# A nanobody against a helical face of the coatomer beta subunit

A surface that mixes oily side chains with charges and hydroxyls poses a double problem: a binder has to cover the hydrophobic parts while giving partners to the polar groups it takes away from water. This mostly helical site on the coatomer beta subunit of a flowering plant (Mesangiospermae) was such a surface, and the binder was a nanobody. All structures and outcomes here were computational predictions, judged at the binding interface, and none was measured.

Target sequence: MASSSSGTPIPAPEAVQVLVSSLVDESPLVRDASMASLKDVATLNPLLVLDRCSAVARGGRRRFGNMAGVFQVMSFGVGALDKKDVDPSFMVKLAKLATAEMISSKGLNADWQRAAAWLLVSIGSHLPDLMMEEIFLHL

Starting nanobody: QVQLQESGGGLVQAGGSLRLSCAVSGITVSRAAMYWYRQAPGKQRELVAIILTEAFKDYADSAKGRFTISRDNTKNTVYLQMDNLKPEDTAVYYCNAGVFGDEYWGQGTQVTVSS

Structure prediction before any mutation:
Amino acid sequence: MASSSSGTPIPAPEAVQVLVSSLVDESPLVRDASMASLKDVATLNPLLVLDRCSAVARGGRRRFGNMAGVFQVMSFGVGALDKKDVDPSFMVKLAKLATAEMISSKGLNADWQRAAAWLLVSIGSHLPDLMMEEIFLHL
Amino acid sequence: QVQLQESGGGLVQAGGSLRLSCAVSGITVSRAAMYWYRQAPGKQRELVAIILTEAFKDYADSAKGRFTISRDNTKNTVYLQMDNLKPEDTAVYYCNAGVFGDEYWGQGTQVTVSS
């Protein structure tokens, strides 16, 4: 028995998830390749990439590894959004991820705190009032 | 093509002041996270200052109270005003920008503080 799926090819969320998980691989070559691939996917479907990255960022603090690549891809993905796709409530969720990461250490030397700052600035390119509010309230 | 070009370095006596400039082209400084780093010989590159907006500036402990980061959006330029310089501040100073997931570095400018 065969069932047909919808005819429109969509980048598979599972494949995007594998790429996102590879952003924290121990191999710099794997990390760099994953970053390049995710930027290519985000050019075509930034919302899918943002969804997968944000899920990892919400859950990933307790695991291990450097989350800098995840925030860097999110910063790229926000930059790739068309204005029609900028959902303010989703942008609030991303901004809170960014400010939470920036607060977690007093230093700004860690790569992922820098990448989180990049995400916040990218959000501000679409919604400058949101960026300013997050700075005033949390930073 | 994004370019960051530092200037304003040189030799200065301890207690003196210098202002570094980072002229930026290819991106807009008001839409980037802008940083100053420095690297002394044999040491790792270290963060000196960050500006995200006029409302958010931060400094390494070694720079607080002596250094001021600022920007001029009309000239697309970022500055580092360095006061009360010490021999420990001797380093190559680098401008750095982060925008939309990409990172850019300048070539650096040498600051030498003599006693």

Numbering ran sequentially along each chain, without an antibody scheme. Each step made one or more swaps in the incumbent, the best nanobody up to that point.

## The contacts around target W118 and M132

Step 1 was Y35L/F100L. The binder's Y35, in CDR1, lay against target R114 and W118 and hydrogen-bonded to the latter, while F100, in CDR3, covered target G79, S122 and S125. What the pair did, basically, was reduce predicted binding. The variant could not be placed reliably. Leucine lacks tyrosine's hydroxyl, which may have mattered, but either swap could have been responsible.

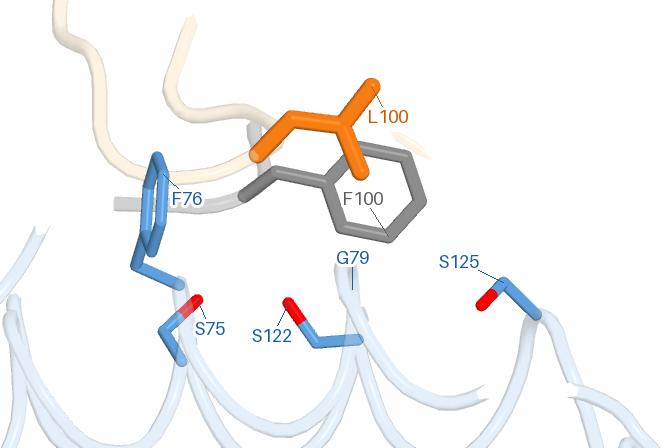
F100L laid onto the earlier design's pose near target S75, F76, G79, S122 and S125, with the old side chain gray, the new one orange and target residues blue. These views use one predicted model apiece and draw its polar contacts as dashes; only those that persist from model to model count as bonds in the text.

Step 2 made the single CDR2 swap A55L, where alanine had only grazed target M132 and I135. Set against the incumbent for predicted binding, A55L came off worse. No dependable pose emerged, so contacts could not explain the loss.

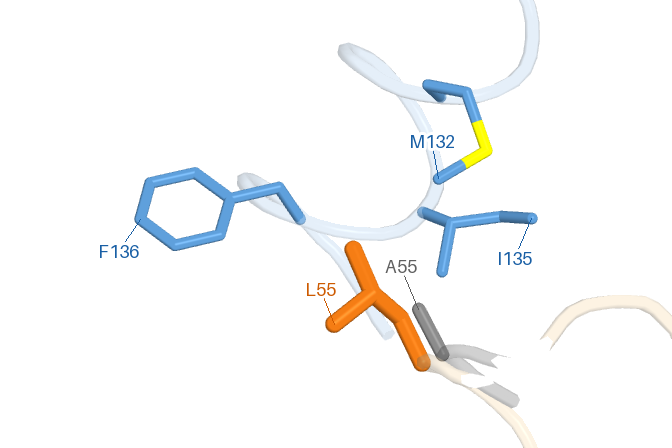
A55L beside target M132, I135 and F136.

Step 3 combined V29I/F100A/E103D. V29, in CDR1, had no lasting contact, and F100 covered the target's glycine and serine patch. E103, in CDR3, formed a salt bridge with target R114 and leaned on W118. Modelled binding trailed far behind the incumbent's, and the placement was uncertain. Aspartate keeps the charge with a shorter reach, so a strained salt bridge was one possible cause.

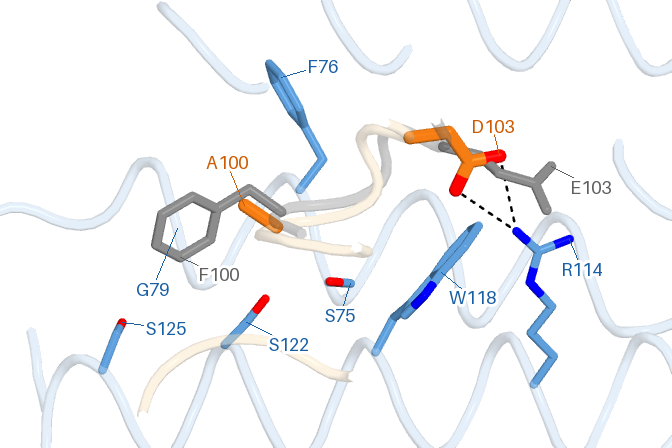
F100A and E103D with target residues including G79, R114, W118 and S122.

Step 4, Y35F/G98A, changed the tyrosine bonded to target W118 and a CDR3 glycine that just brushed the same residue. Predicted binding worsened sharply, leaving no trustworthy pose. Losing a hydroxyl or adding a methyl beside the tryptophan could each have done harm.

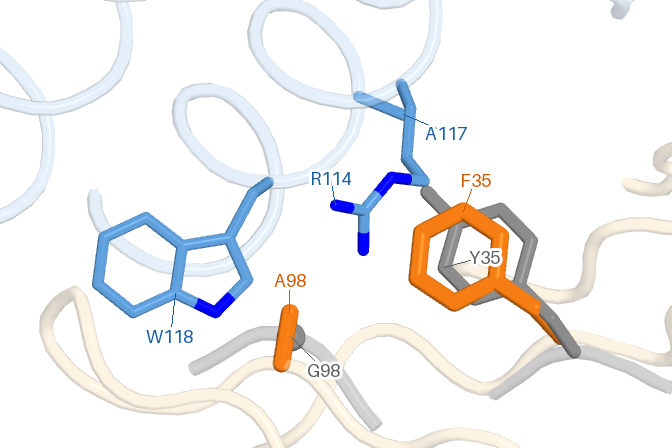
Y35F and G98A near target R114, A117 and W118.

## CDR3 and its neighbours, from target K39 to L139

Step 5 was R31K/D102N. R31, in CDR1, scarcely reached target V121, and D102, in CDR3, made a salt bridge with target K39. The net effect was to boost predicted binding, and this variant became the incumbent. K31 remained marginal, N102 hydrogen-bonded to K39, and the binder's F56 gained a contact with target M102. A neutral amide may have satisfied the lysine at a lower cost in shed water, though neither swap was tested alone.

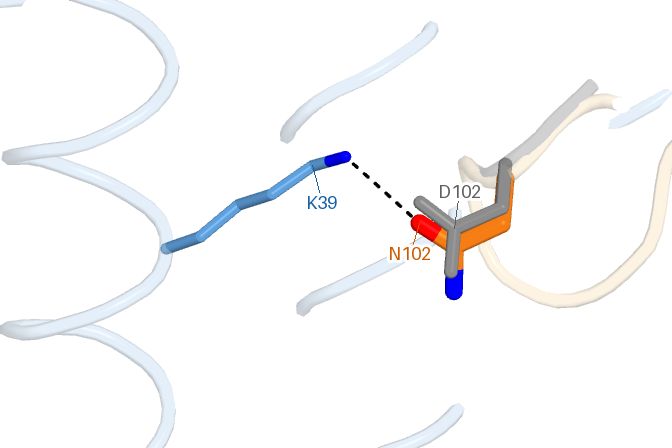
D102N beside target K39.

Step 6 tried N96S/F100L. N96, in CDR3, hydrogen-bonded to target R114, and F100 still rested on target G79, S122 and S125. In computed binding, the advantage went to the incumbent by a wide margin. The variant found no convincing position. Serine may have been too short to reach the arginine, but its effect could not be separated from the leucine's.

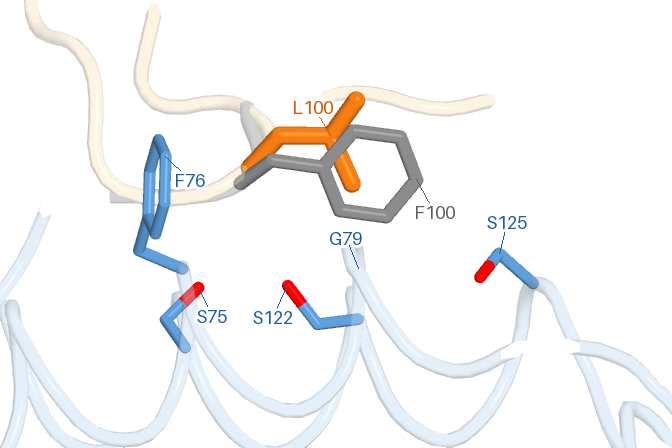
F100L among target S75, F76, G79, S122 and S125.

Step 7 was Y35F/F56I/E103F. Y35 and E103 both engaged target R114 and W118, while F56, in CDR2, lay against target M102, I135 and L139. Predicted binding fell far short of the incumbent's, with no reliable pose. Removing both a hydroxyl and a carboxylate plausibly left R114 and W118 short of polar partners, and the smaller residue at 56 may have added to the loss.

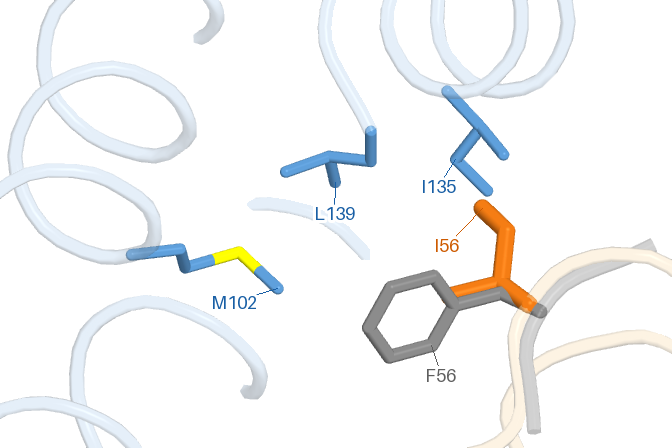
F56I laid onto the earlier design's pose, with target M102, I135 and L139.

Step 8, G98N/F100N, put amides in place of the glycine skimming target W118 and the ring over the target's serines. Expected binding worsened greatly, and the arrangement of the complex was unclear. As in step 4, a side chain at 98 was a suspect, though an unproven one.

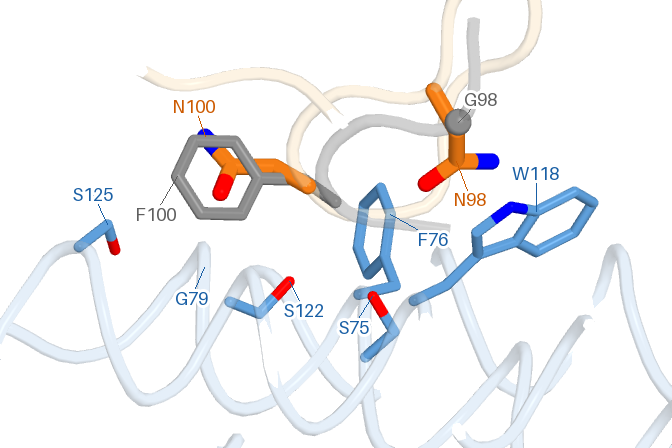
G98N and F100N with target residues including G79, W118, S122 and S125.

Step 9, F100Y/N102D, added a hydroxyl to the ring over target G79, S122 and S125 and returned the partner of target K39 to aspartate. What this did was cut predicted binding severely. No firm pose was available to show why. The result fitted a preference for the amide at 102, but the tyrosine could equally have crowded its patch.

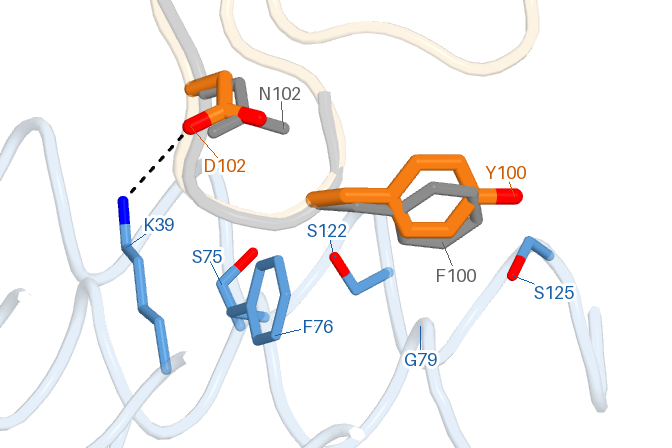
F100Y and N102D with target residues including K39, G79, S122 and S125.

Step 10 was A55Q/F100K, replacing the alanine at the edge of target M132 and I135 along with the same phenylalanine. In predicted binding, the advantage lay with the incumbent. Q55 settled against M132, while K100 kept target G79 but lost S122 and S125. Poorer coverage of the serines, or an unpaired charge, may have outweighed any gain at 55.

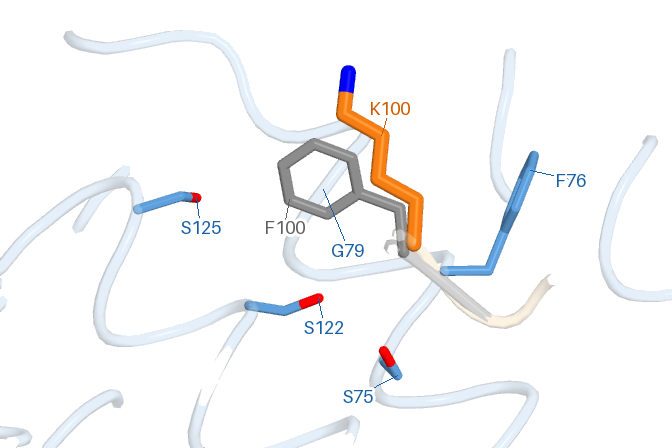
F100K among target S75, F76, G79, S122 and S125.

Step 11 tried F56L/G101Y. F56 touched target M102, I135 and L139, and G101, in CDR3, made backbone hydrogen bonds with target K39, Q72 and S75. Modelled binding lagged far behind the incumbent's, and the variant could not be positioned with confidence. A backbone held so close to the target probably left little room for tyrosine, although F56L may have contributed.

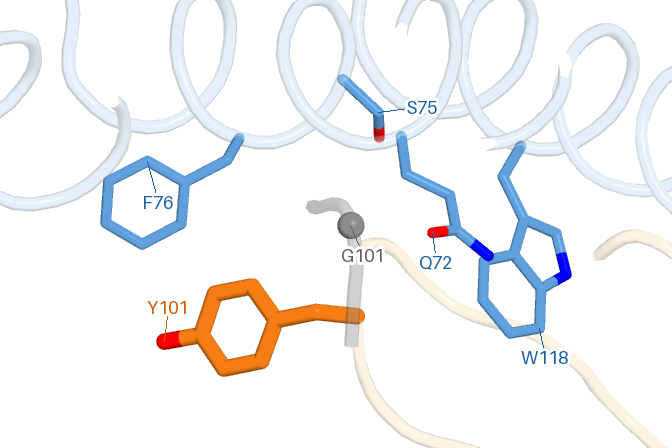
G101Y near target Q72, S75, F76 and W118.

## Along the target helix from R114 to S125

Step 12 made the single CDR1 swap A33V, where alanine had made only glancing contact with target W118 and V121. Predicted binding improved greatly, and the swap was carried forward. V33 nestled against target A117, W118 and V121. Its added methyl groups apparently filled a hydrophobic gap, and here the gain belonged to one swap.

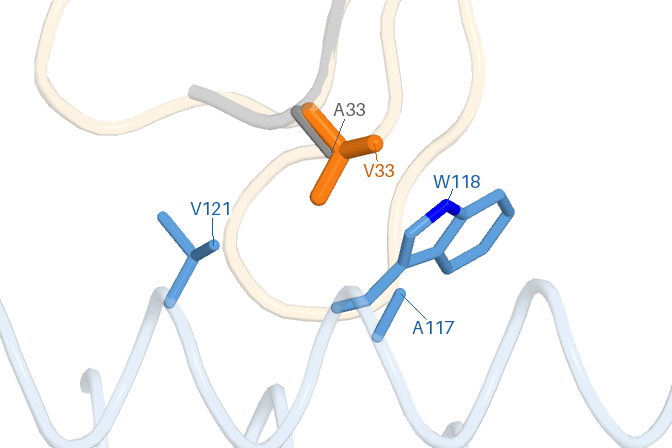
A33V beside target A117, W118 and V121.

Step 13 was N96D/G101H/E103Y. N96 and E103 held target R114, with E103 also touching W118, and G101 bonded through its backbone to target K39, Q72 and S75. Together the swaps reduced computed binding drastically. The nanobody adopted a different pose, in which D96 and Y103 had no steady partners and H101 hydrogen-bonded to target D129, including through the backbone. Losing the original polar anchors likely allowed the shift.

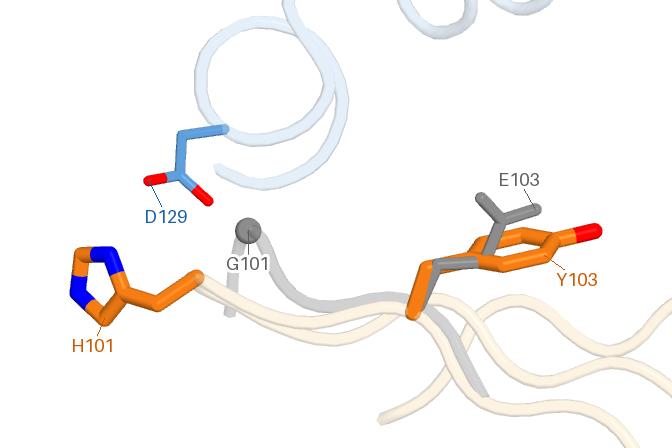
G101H and E103Y with target D129, the old binder laid onto the new pose.

Step 14 tested G98S alone, at the glycine that lightly touched target W118. The comparison of predicted binding went heavily to the incumbent, and no credible pose remained. Since alanine and asparagine had also accompanied large losses, this position probably lacked room for a side chain or needed a backbone shape that glycine adopts most easily.

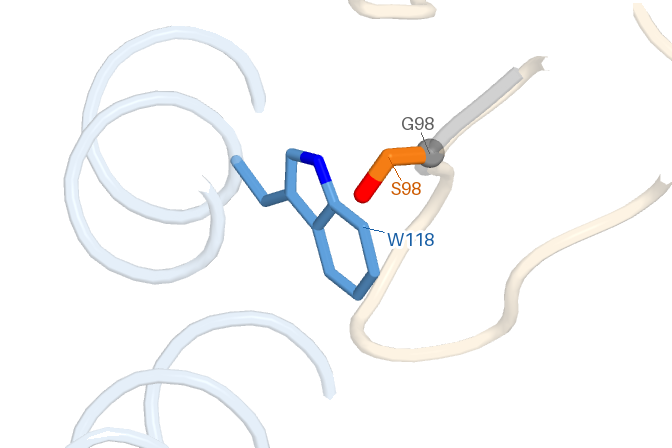
G98S laid onto the earlier design's pose, beside target W118.

Step 15 combined A55L/V99Y/F100N. A55 grazed target M132, V99 in CDR3 had no stable contact, and F100 covered target G79, S122 and S125. Predicted binding surpassed that of the incumbent, which this variant replaced. L55 rested on M132, Y99 still had no steady partner, and N100 kept G79 while hydrogen-bonding to S122. The new packing and bond may have helped, but no swap could be credited alone. A55L had lost by itself in step 2, so its effect may have depended on its companions or on V33. F100N's earlier loss had come alongside a swap at G98.

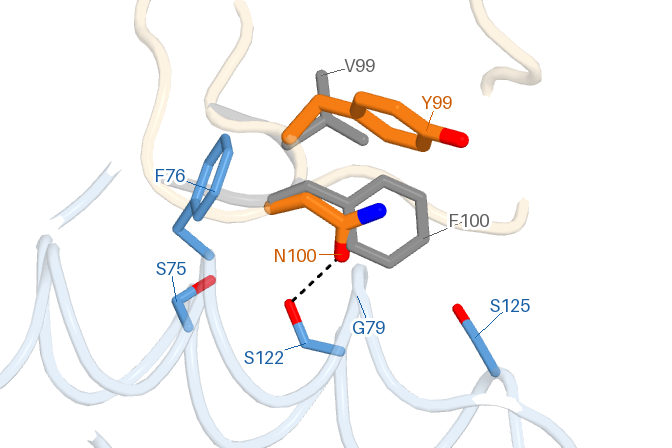
F100N and V99Y with target S75, F76, G79, S122 and S125.

Step 16 was G101L/E103Y. The G101 backbone bonded to target K39 and S75, and E103 paired with target R114 while touching W118. Modelled binding worsened steeply, without a dependable pose. Bulk at 101 and loss of the salt bridge were both plausible causes.

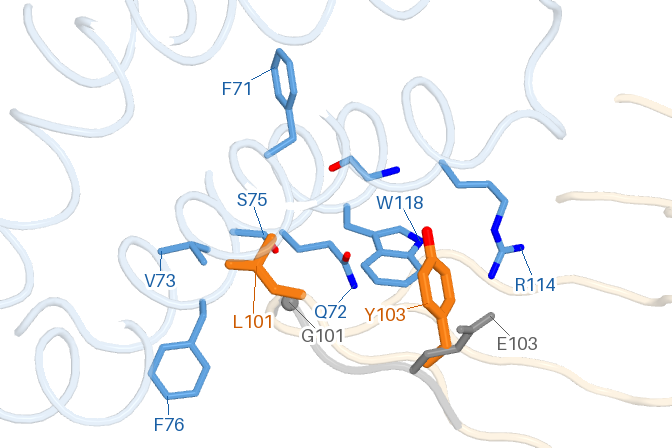
G101L and E103Y laid onto the earlier design's pose, with target residues including Q72, S75, R114 and W118.

## The interface as a whole

The best design came from step 15. It carried R31K/A33V/A55L/V99Y/F100N/D102N, had a confidently modelled interface, and was predicted to bind far better than the start.

Final nanobody: QVQLQESGGGLVQAGGSLRLSCAVSGITVSKAVMYWYRQAPGKQRELVAIILTELFKDYADSAKGRFTISRDNTKNTVYLQMDNLKPEDTAVYYCNAGYNGNEYWGQGTQVTVSS

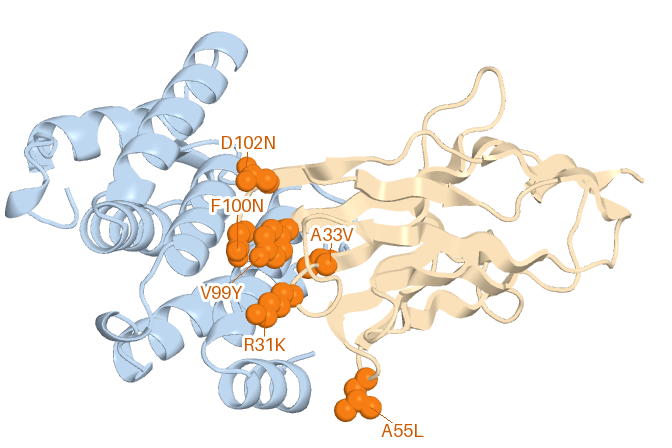
The final complex, with the target pale blue, the binder pale orange and side chains that differ from the start as orange spheres.

The predictions favored a binder that covered the target's hydrophobic stretch closely. The clearest case was valine at 33, against target A117, W118 and V121. CDR2 extended the cover, with L52 on target V121, T53 and L55 at target M132, and F56 on target L108, I135 and L139.

They also favored polar partners around that stretch. The binder's Y37, N96 and E103 bonded to target R114, Y35 to target W118, and the neutral N102 to target K39. Position 100 did not need an aromatic ring in the final setting, where asparagine bonded to target S122.

The change most clearly disfavored was a side chain at binder position 98. Bulky residues at 101 and replacements of Y35, F56, N96 or E103 also appeared only in variants with poorer predicted binding, so they looked best avoided, although each was tested only in combination with other swaps.